Reshaping a nanobody against a bacterial LprI-domain protein

A phenylalanine ring stands out on a helical surface lined with acidic and hydrophobic side chains. That surface is the binding site on the target, a bacterial lysozyme inhibitor LprI N-terminal domain-containing protein, possibly represented here by a single domain. Every structure and every effect on binding described here is a computational prediction, not an experimental measurement.

Target sequence: MQQLESLYRQGYQSEVVDRTLEKMIALENAQTRRELEIIEADLQVYERQYQMTSRDFQERFHDGELGDGADYFEWSALCDMAQILRERLHALQSER

Starting nanobody (VHH) sequence: EVQLVESGGGLVQAGGSLRLSCVASGITNFYLVQAWYRQPPGNERDWVATIGAGSIYYADSVKGRFTVSRDNAKNTLYLQMNSLEPEDTATYYCWDRLRKIWGQGTLVTVSS

Modelled complex:
Amino acid sequence: MQQLESLYRQGYQSEVVDRTLEKMIALENAQTRRELEIIEADLQVYERQYQMTSRDFQERFHDGELGDGADYFEWSALCDMAQILRERLHALQSER
Amino acid sequence: EVQLVESGGGLVQAGGSLRLSCVASGITNFYLVQAWYRQPPGNERDWVATIGAGSIYYADSVKGRFTVSRDNAKNTLYLQMNSLEPEDTATYYCWDRLRKIWGQGTLVTVSS
């Protein structure tokens, strides 16, 4: 009985499932854009504070030139997250 | 309202272990960038560890002894502390970088 109801509902709701998926993708895209904007603003604050681009920072940080500081580790983590979110936005746009 | 609540602190002998938890309430995306800090009695707050999406960094003084992990489904950040030393005595705080909020802290006391 439950298996038959499940098959019925899957077939009956095919177009609803498609529209729901489209809405979910749009919400995920908007969330990712908001998060990226916050992180990129924070990266610019670090760039002004240390008078260095995040690209130059990453190179010097990974070469060990900057020492150990909480700011530097947070800055590096934010750079990595920004890249992940940029890649996520690209993937979400491609799924259309 | 968003809050971070640490727990798991207590009194432990040198060489012992503790596991701290930081539970976020009112948050649905507790997975971006979080950190642990600690404040020894009478001292400034010191960085302990940072966890991002694909990277984890530790202060030299805890490297190899402490491990950070995260359970995004439970909105919980963990700090596993092994081989504890009296110098690890501090109030431990979690930090959410995206929202710029601190927890209230949990006291860890390591006796010799």

Residues are numbered sequentially along each chain, without an antibody numbering scheme. Each step makes one or more swaps in the parent, the best nanobody so far, and is compared with it.

Step 1. Problem: What happens when R97G removes a side chain from the binder's CDR3? Solution: The variant ranks worse and is set aside. Arg97 forms salt bridges with the target's Asp42 and Glu74 and rests against Glu74 and Leu78. With glycine, the model cannot place the binder reliably. The lost contacts and a floppier loop may both contribute.

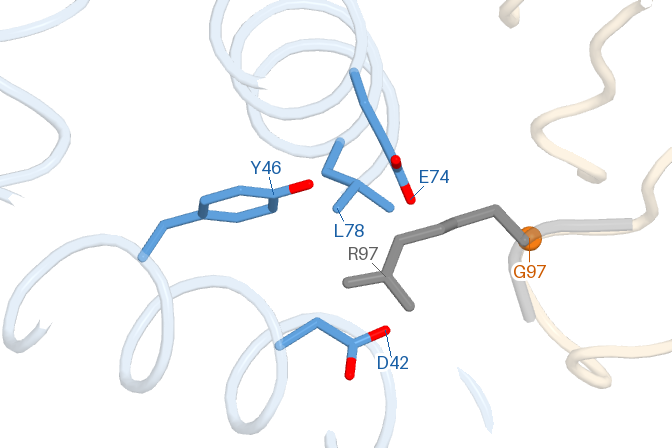
R97G near the target's Asp42, Glu74 and Leu78, with the old side chain gray, the new residue orange and target residues blue. In every panel, a dashed line is a polar contact in that particular model; a bond that most other predictions lack is treated as absent in the text.

Step 2. Problem: How do S55V and Y57D fare together in CDR2? Solution: A weaker binder is expected, so the parent stays. The binder's Ser55 only grazes the target's Asp80, whereas Tyr57 lies against the target's Phe61, Phe73 and Ser76 and hydrogen-bonds to Ser76. No dependable complex emerges. Losing the ring is the likelier cause, though this step cannot separate the swaps.

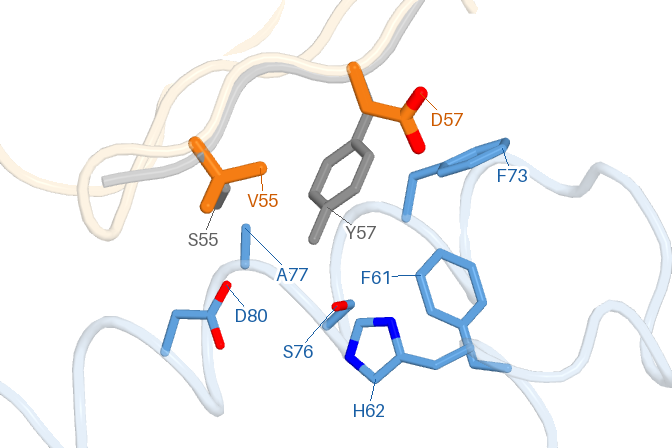
S55V and Y57D laid onto the parent's pose, near the target's Phe61, Phe73, Ser76 and Asp80.

Step 3. Problem: What does Y57I do on its own? Solution: It ranks worse and is dropped. Again the binder's position is uncertain. Isoleucine is hydrophobic, but lacks the flat face that tyrosine offers the target's Phe61 and Phe73, and has no hydroxyl for Ser76. Hydrophobicity alone appears insufficient here.

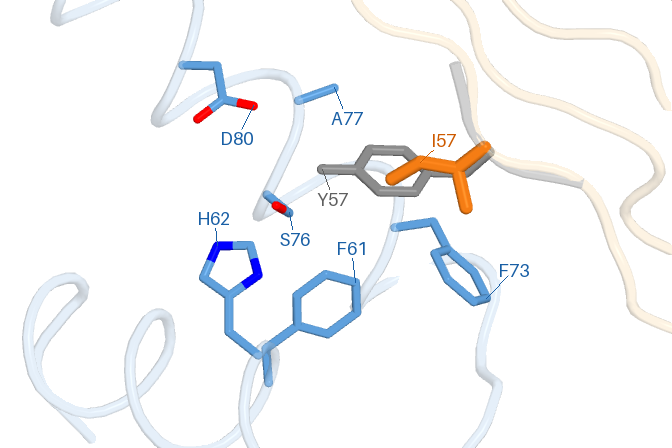
Y57I laid onto the parent's pose, beside the target's Phe61, Phe73 and Ser76.

Step 4. Problem: How does R97Y, a ring in place of a charge, compare? Solution: It ranks about the same, and the parent is retained. The binder's Tyr97 still leans on the target's Glu74, but the salt bridges and the Leu78 contact disappear. Set beside glycine, this suggests that a substantial side chain matters more here than a positive charge.

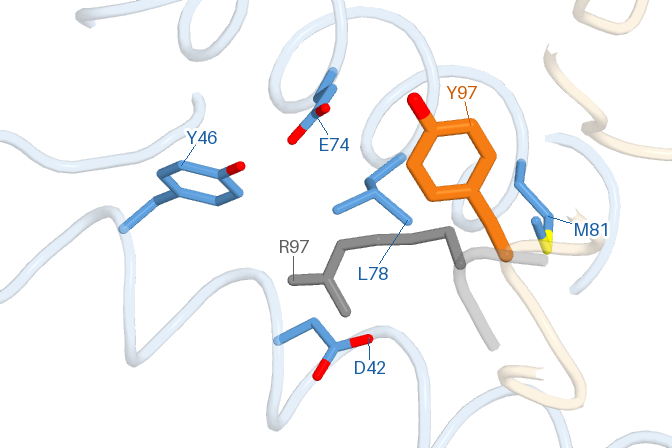
R97Y among the target's Asp42, Glu74 and Leu78.

Step 5. Problem: What follows from G54R in CDR2? Solution: The variant is expected to be a stronger binder and becomes the parent. The binder's Gly54 has no lasting contact with the target, while arginine reaches across to lie against the target's Asp80. The gain plausibly comes from covering unused surface, in an acidic neighbourhood that accommodates arginine well.

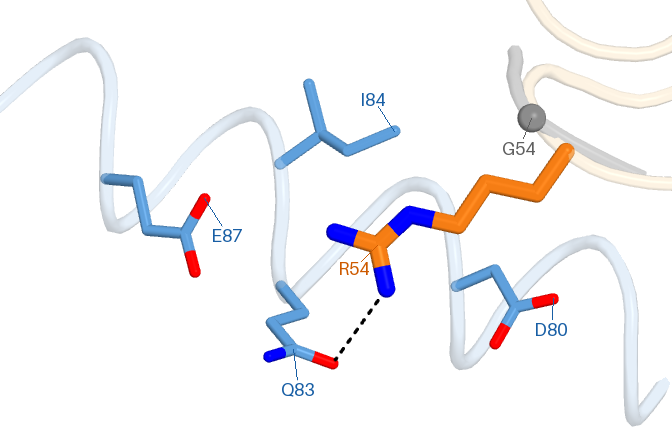
G54R beside the target's Asp80, Gln83, Ile84 and Glu87.

Step 6. Problem: And the same substitution nearby, G52R? Solution: This one ranks worse and is not kept. The binder's Gly52 just brushes the target's Ala77. Arg52 meets the target's Ile39 and forms a salt bridge with Asp42, but the nanobody now sits differently. There may be no room for arginine in the original arrangement, and the new contacts do not appear to compensate.

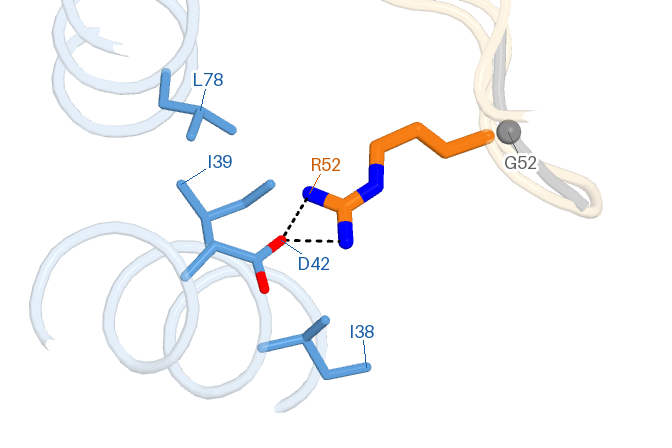
G52R with the old binder laid onto the new pose, near the target's Ile38, Ile39, Asp42 and Leu78.

Step 7. Problem: What does Y57D do alone, in the parent carrying Arg54? Solution: Predicted binding is weaker, and Tyr57 stays. The binder's Asp57 still touches the target's Phe73, but loses Phe61 and the hydrogen bond to Ser76. A short, charged side chain seems a poor partner for these aromatic rings.

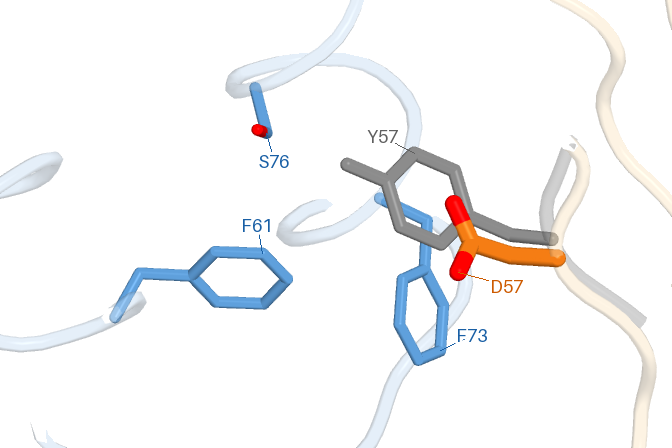
Y57D next to the target's Phe61, Phe73 and Ser76.

Step 8. Problem: How does L32Y in CDR1 combine with R97Q in CDR3? Solution: The pair ranks better, and both swaps carry forward. The binder's Tyr32 keeps leucine's contacts with the target's Glu35 and Met81, reaches Leu85 and adds a hydrogen bond to Glu35. Gln97 replaces the salt bridges to the target's Asp42 and Glu74 with hydrogen bonds, staying against Glu74 but leaving Leu78. This step alone cannot divide the credit.

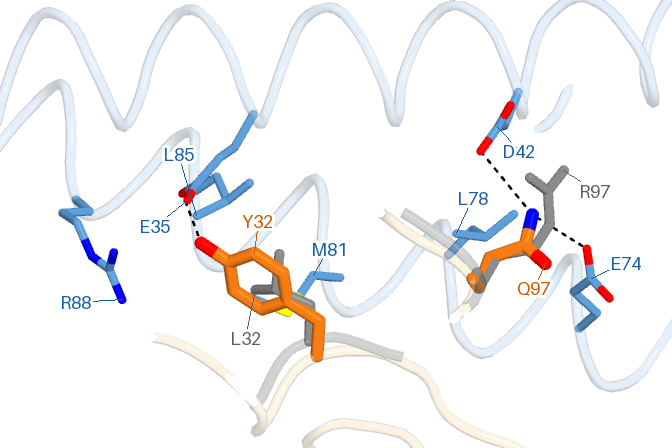
L32Y and R97Q with the target's Glu35, Asp42, Glu74, Leu78, Met81 and Leu85.

Step 9. Problem: What if Y32L restores leucine while Gln97 remains? Solution: The result is expected to be a weaker binder, so the parent stands. The binder's Leu32 holds only the target's Met81, giving up Glu35 and Leu85, although Tyr57 settles closer to the target's Ser76. This isolates a benefit of tyrosine over leucine, probably from its wider reach across the site.

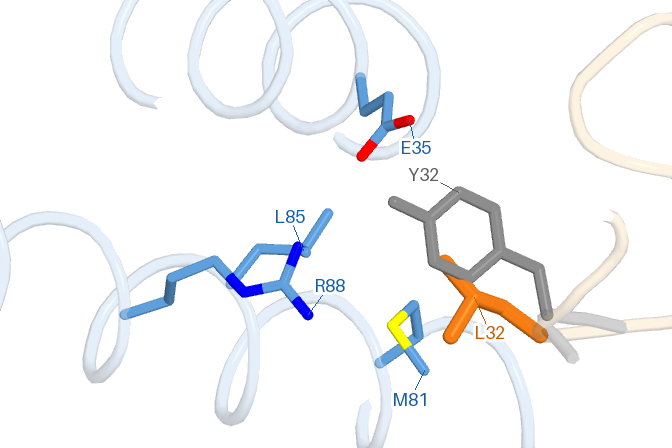
Y32L near the target's Glu35, Met81 and Leu85.

Step 10. Problem: What is the effect of Y31N, next door in CDR1? Solution: The ranking hardly moves, and the parent is unchanged. The binder's Tyr31 hydrogen-bonds to the target's Arg88, while Asn31 merely skims Met81. Elsewhere the binder's Val33 gains contact with the target's Leu78. The lost bond is either of little value or offset by that adjustment.

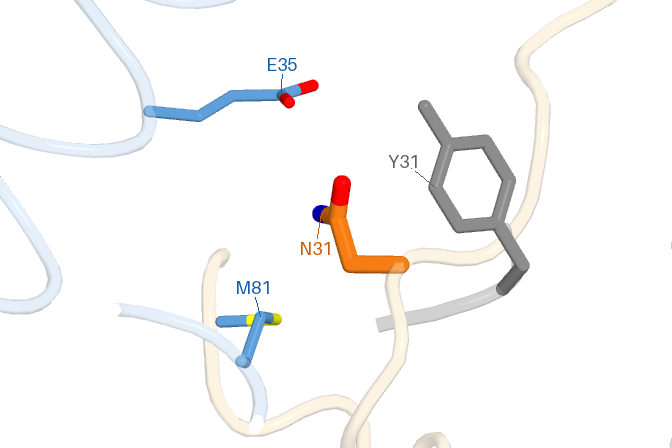
Y31N with the old binder laid onto the new pose, near the target's Glu35 and Met81.

Step 11. Problem: How do T28S in CDR1 and Y57L in CDR2 work out? Solution: Together they rank far worse and are discarded. The binder's Thr28 has no consistent target contact, while Tyr57 engages the target's Phe61, Phe73 and Ser76. The variant has no trustworthy placement. Given the isoleucine result, losing the ring is the main suspect, but an effect of Ser28 cannot be excluded.

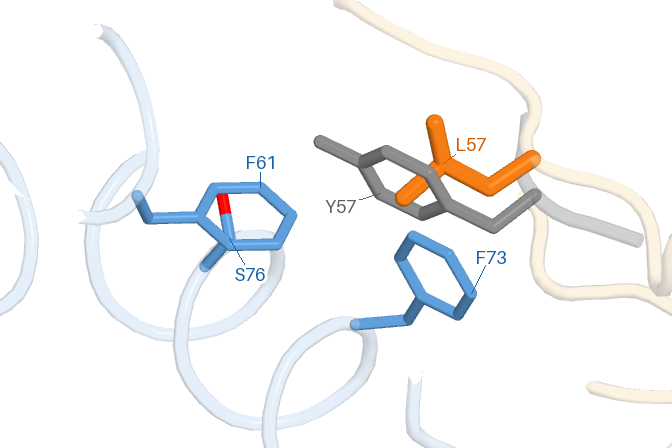
Y57L beside the target's Phe61, Phe73 and Ser76.

Step 12. Problem: What happens when Y32F and Y57F each remove a hydroxyl? Solution: The variant is expected to bind about as well as the parent, which stays. The hydrogen bonds to the target's Glu35 and Ser76 vanish. The binder's Phe32 still covers the target's Glu35, Met81 and Leu85, and Phe57 still meets Phe61 and Phe73. The rings seem to contribute more than their hydroxyls.

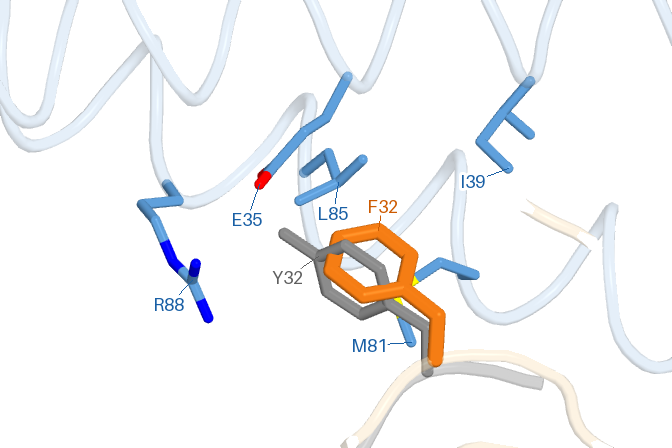
Y32F against the target's Glu35, Met81 and Leu85.

Step 13. Problem: What comes of L98F in CDR3? Solution: It ranks better and becomes the new parent. The binder's Phe98 touches the same target residues as leucine: Glu35, Ile38 and Ile39. Meanwhile the binder's Val33 gains the target's Leu78, and Gln97 loses its hydrogen bond to Glu74. These contacts do not clearly explain the gain, though a broader side chain may cover the isoleucines more fully.

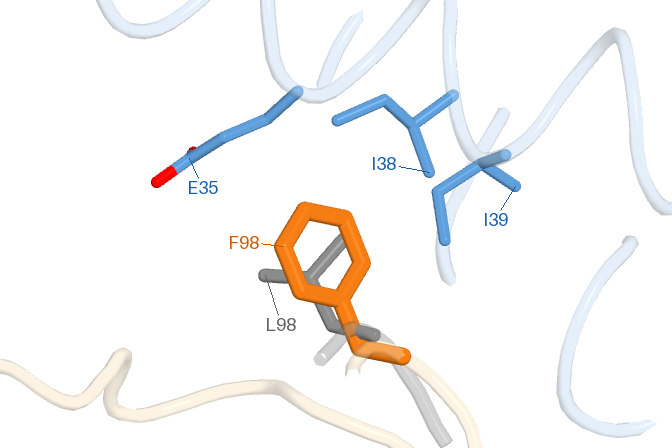
L98F against the target's Glu35, Ile38 and Ile39.

Step 14. Problem: Where do Y32H and F98Y leave the design? Solution: It ranks level with the parent, and neither swap is adopted. The binder's His32 loses the hydrogen bond to the target's Glu35 but lies against Glu35, Ile39 and Met81, while the binder's Tyr31 picks up a bond to Glu35. Tyr98 preserves phenylalanine's contacts. Similar coverage by different rings may account for the tie.

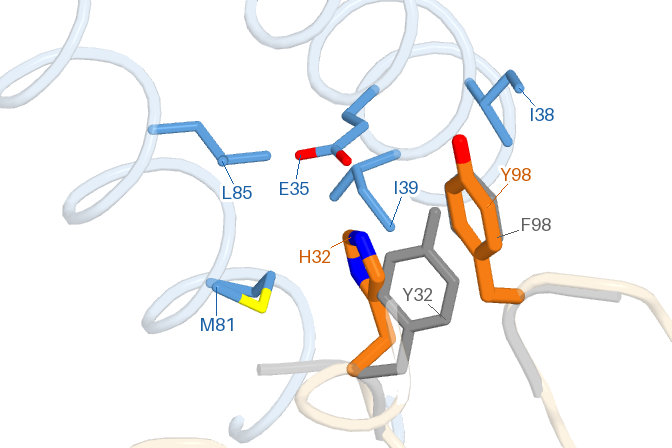
Y32H and F98Y near the target's Glu35, Ile38, Ile39 and Met81.

Step 15. Problem: What about R54F and Y57L, both in CDR2? Solution: A much weaker binder is expected, and the parent remains. In this parent, Arg54 lies along the target's Asp80 and Ile84, hydrogen-bonds to Gln83 and forms a salt bridge with Glu87. Replacing it along with the binder's Tyr57 leaves no convincing complex. Leu57 also features in step 11, so Phe54 need not be responsible.

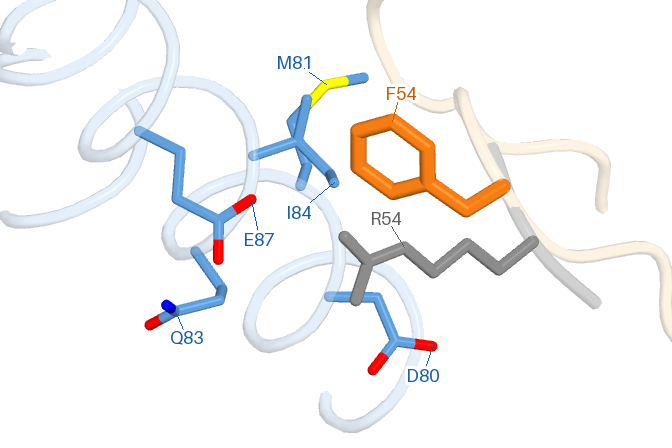
R54F near the target's Asp80, Gln83, Ile84 and Glu87.

Step 16. Problem: What if Y32L and Q97R restore the starting residues while Phe98 stays? Solution: The combination ranks worse and is left behind. The binder's Arg97 regains salt bridges with the target's Asp42 and Glu74, and Tyr31 bonds to Glu35. Leu32, however, retreats from the target's Glu35 and touches only Met81. This echoes step 9, suggesting that the salt bridges cannot make up for leucine at binder position 32.

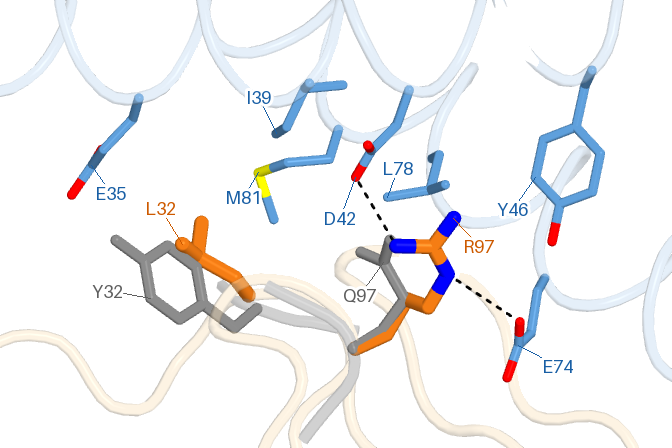
Y32L and Q97R with the target's Glu35, Asp42, Glu74, Leu78 and Met81.

Step 17. Problem: How does Y32T fare alongside R54K? Solution: Expected binding is essentially unchanged, so the parent is kept. The binder's Thr32 scarcely reaches the target's Met81, and Lys54 retains only Asp80. However, the binder's Phe30 and Tyr31 now meet the target's Ile84, and Tyr31 hydrogen-bonds to Glu35. CDR1 may be compensating, so a ring at position 32 is not always required.

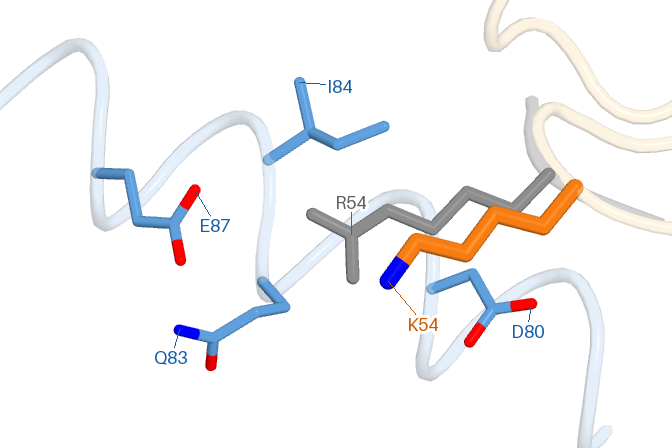
R54K near the target's Asp80, Gln83, Ile84 and Glu87.

Step 18. Problem: What does K100Y do in CDR3? Solution: It ranks far worse and is rejected. The binder's Lys100 forms a salt bridge with the target's Asp42, and with tyrosine the model finds no reliable arrangement. With neutral glutamine at binder position 97, this charge pair may be especially valuable, though the ring's bulk could also interfere.

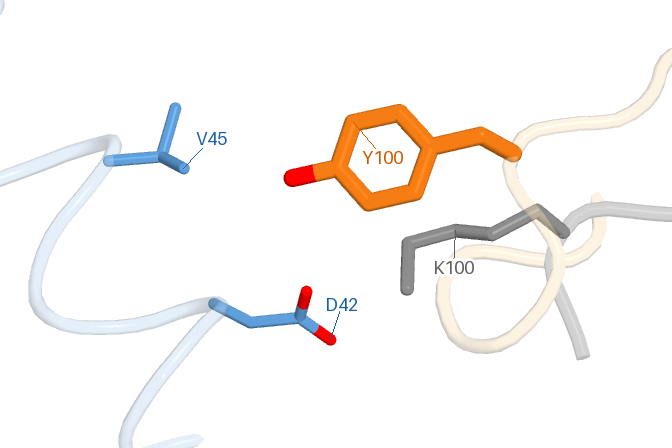
K100Y near the target's Asp42 and Val45.

Step 19. Problem: How does R54Y compare with the parent? Solution: The two rank about equally, and Arg54 stays. The binder's Tyr54 keeps contact with the target's Asp80 and Ile84, without the hydrogen bond to Gln83 or the salt bridge to Glu87. Covering this patch appears to matter more than charge, consistent with arginine's advantage over glycine.

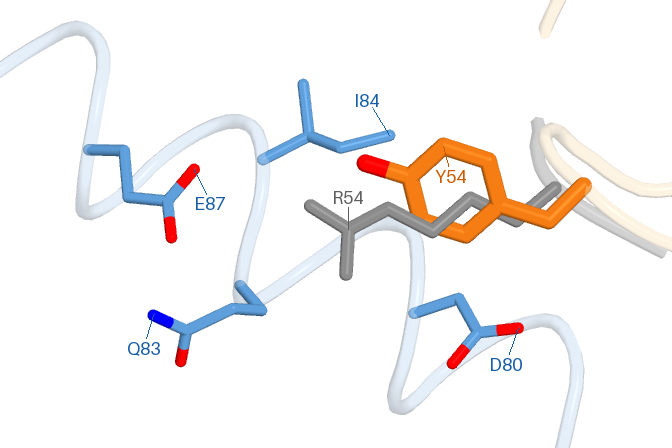
R54Y beside the target's Asp80, Gln83, Ile84 and Glu87.

The best design overall comes from step 13 and carries L32Y, G54R, R97Q and L98F. It ranks far better than the starting nanobody, and its interface is predicted with confidence.

Final sequence: EVQLVESGGGLVQAGGSLRLSCVASGITNFYYVQAWYRQPPGNERDWVATIGARSIYYADSVKGRFTVSRDNAKNTLYLQMNSLEPEDTATYYCWDQFRKIWGQGTLVTVSS

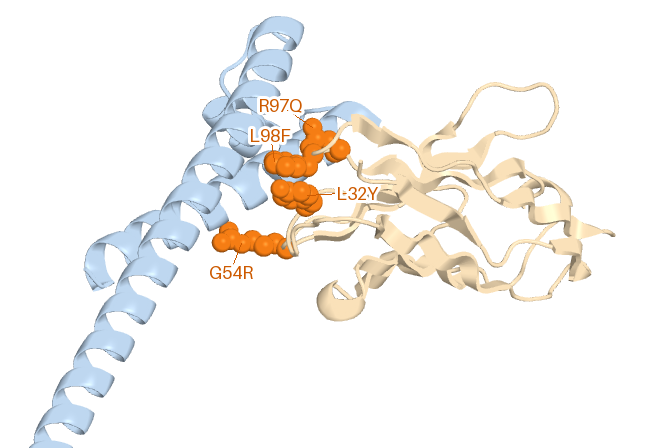
The final complex, with the target pale blue, the binder pale orange and side chains that differ from the start shown as orange spheres.

What does this target want from a binder? The predictions favor an aromatic ring at binder position 57, against the target's Phe61 and Phe73, and lysine at 100, paired with the target's Asp42. They favor a long or broad side chain at 54, such as arginine or tyrosine, over the target's Asp80 and Ile84, and phenylalanine at 98 over Ile38 and Ile39. At binder position 32, tyrosine spanning the target's Glu35 and Met81 is preferred to leucine, while phenylalanine, histidine and threonine hold level in combination with other swaps. Position 97 suits a sizeable side chain against the target's Glu74, but needs no charge.

In the binder, the predictions argue against aliphatic or acidic residues at 57, glycine at 97, arginine at 52 and tyrosine at 100. Acidic as this site is, well-fitted surface often appears to count for more than another salt bridge.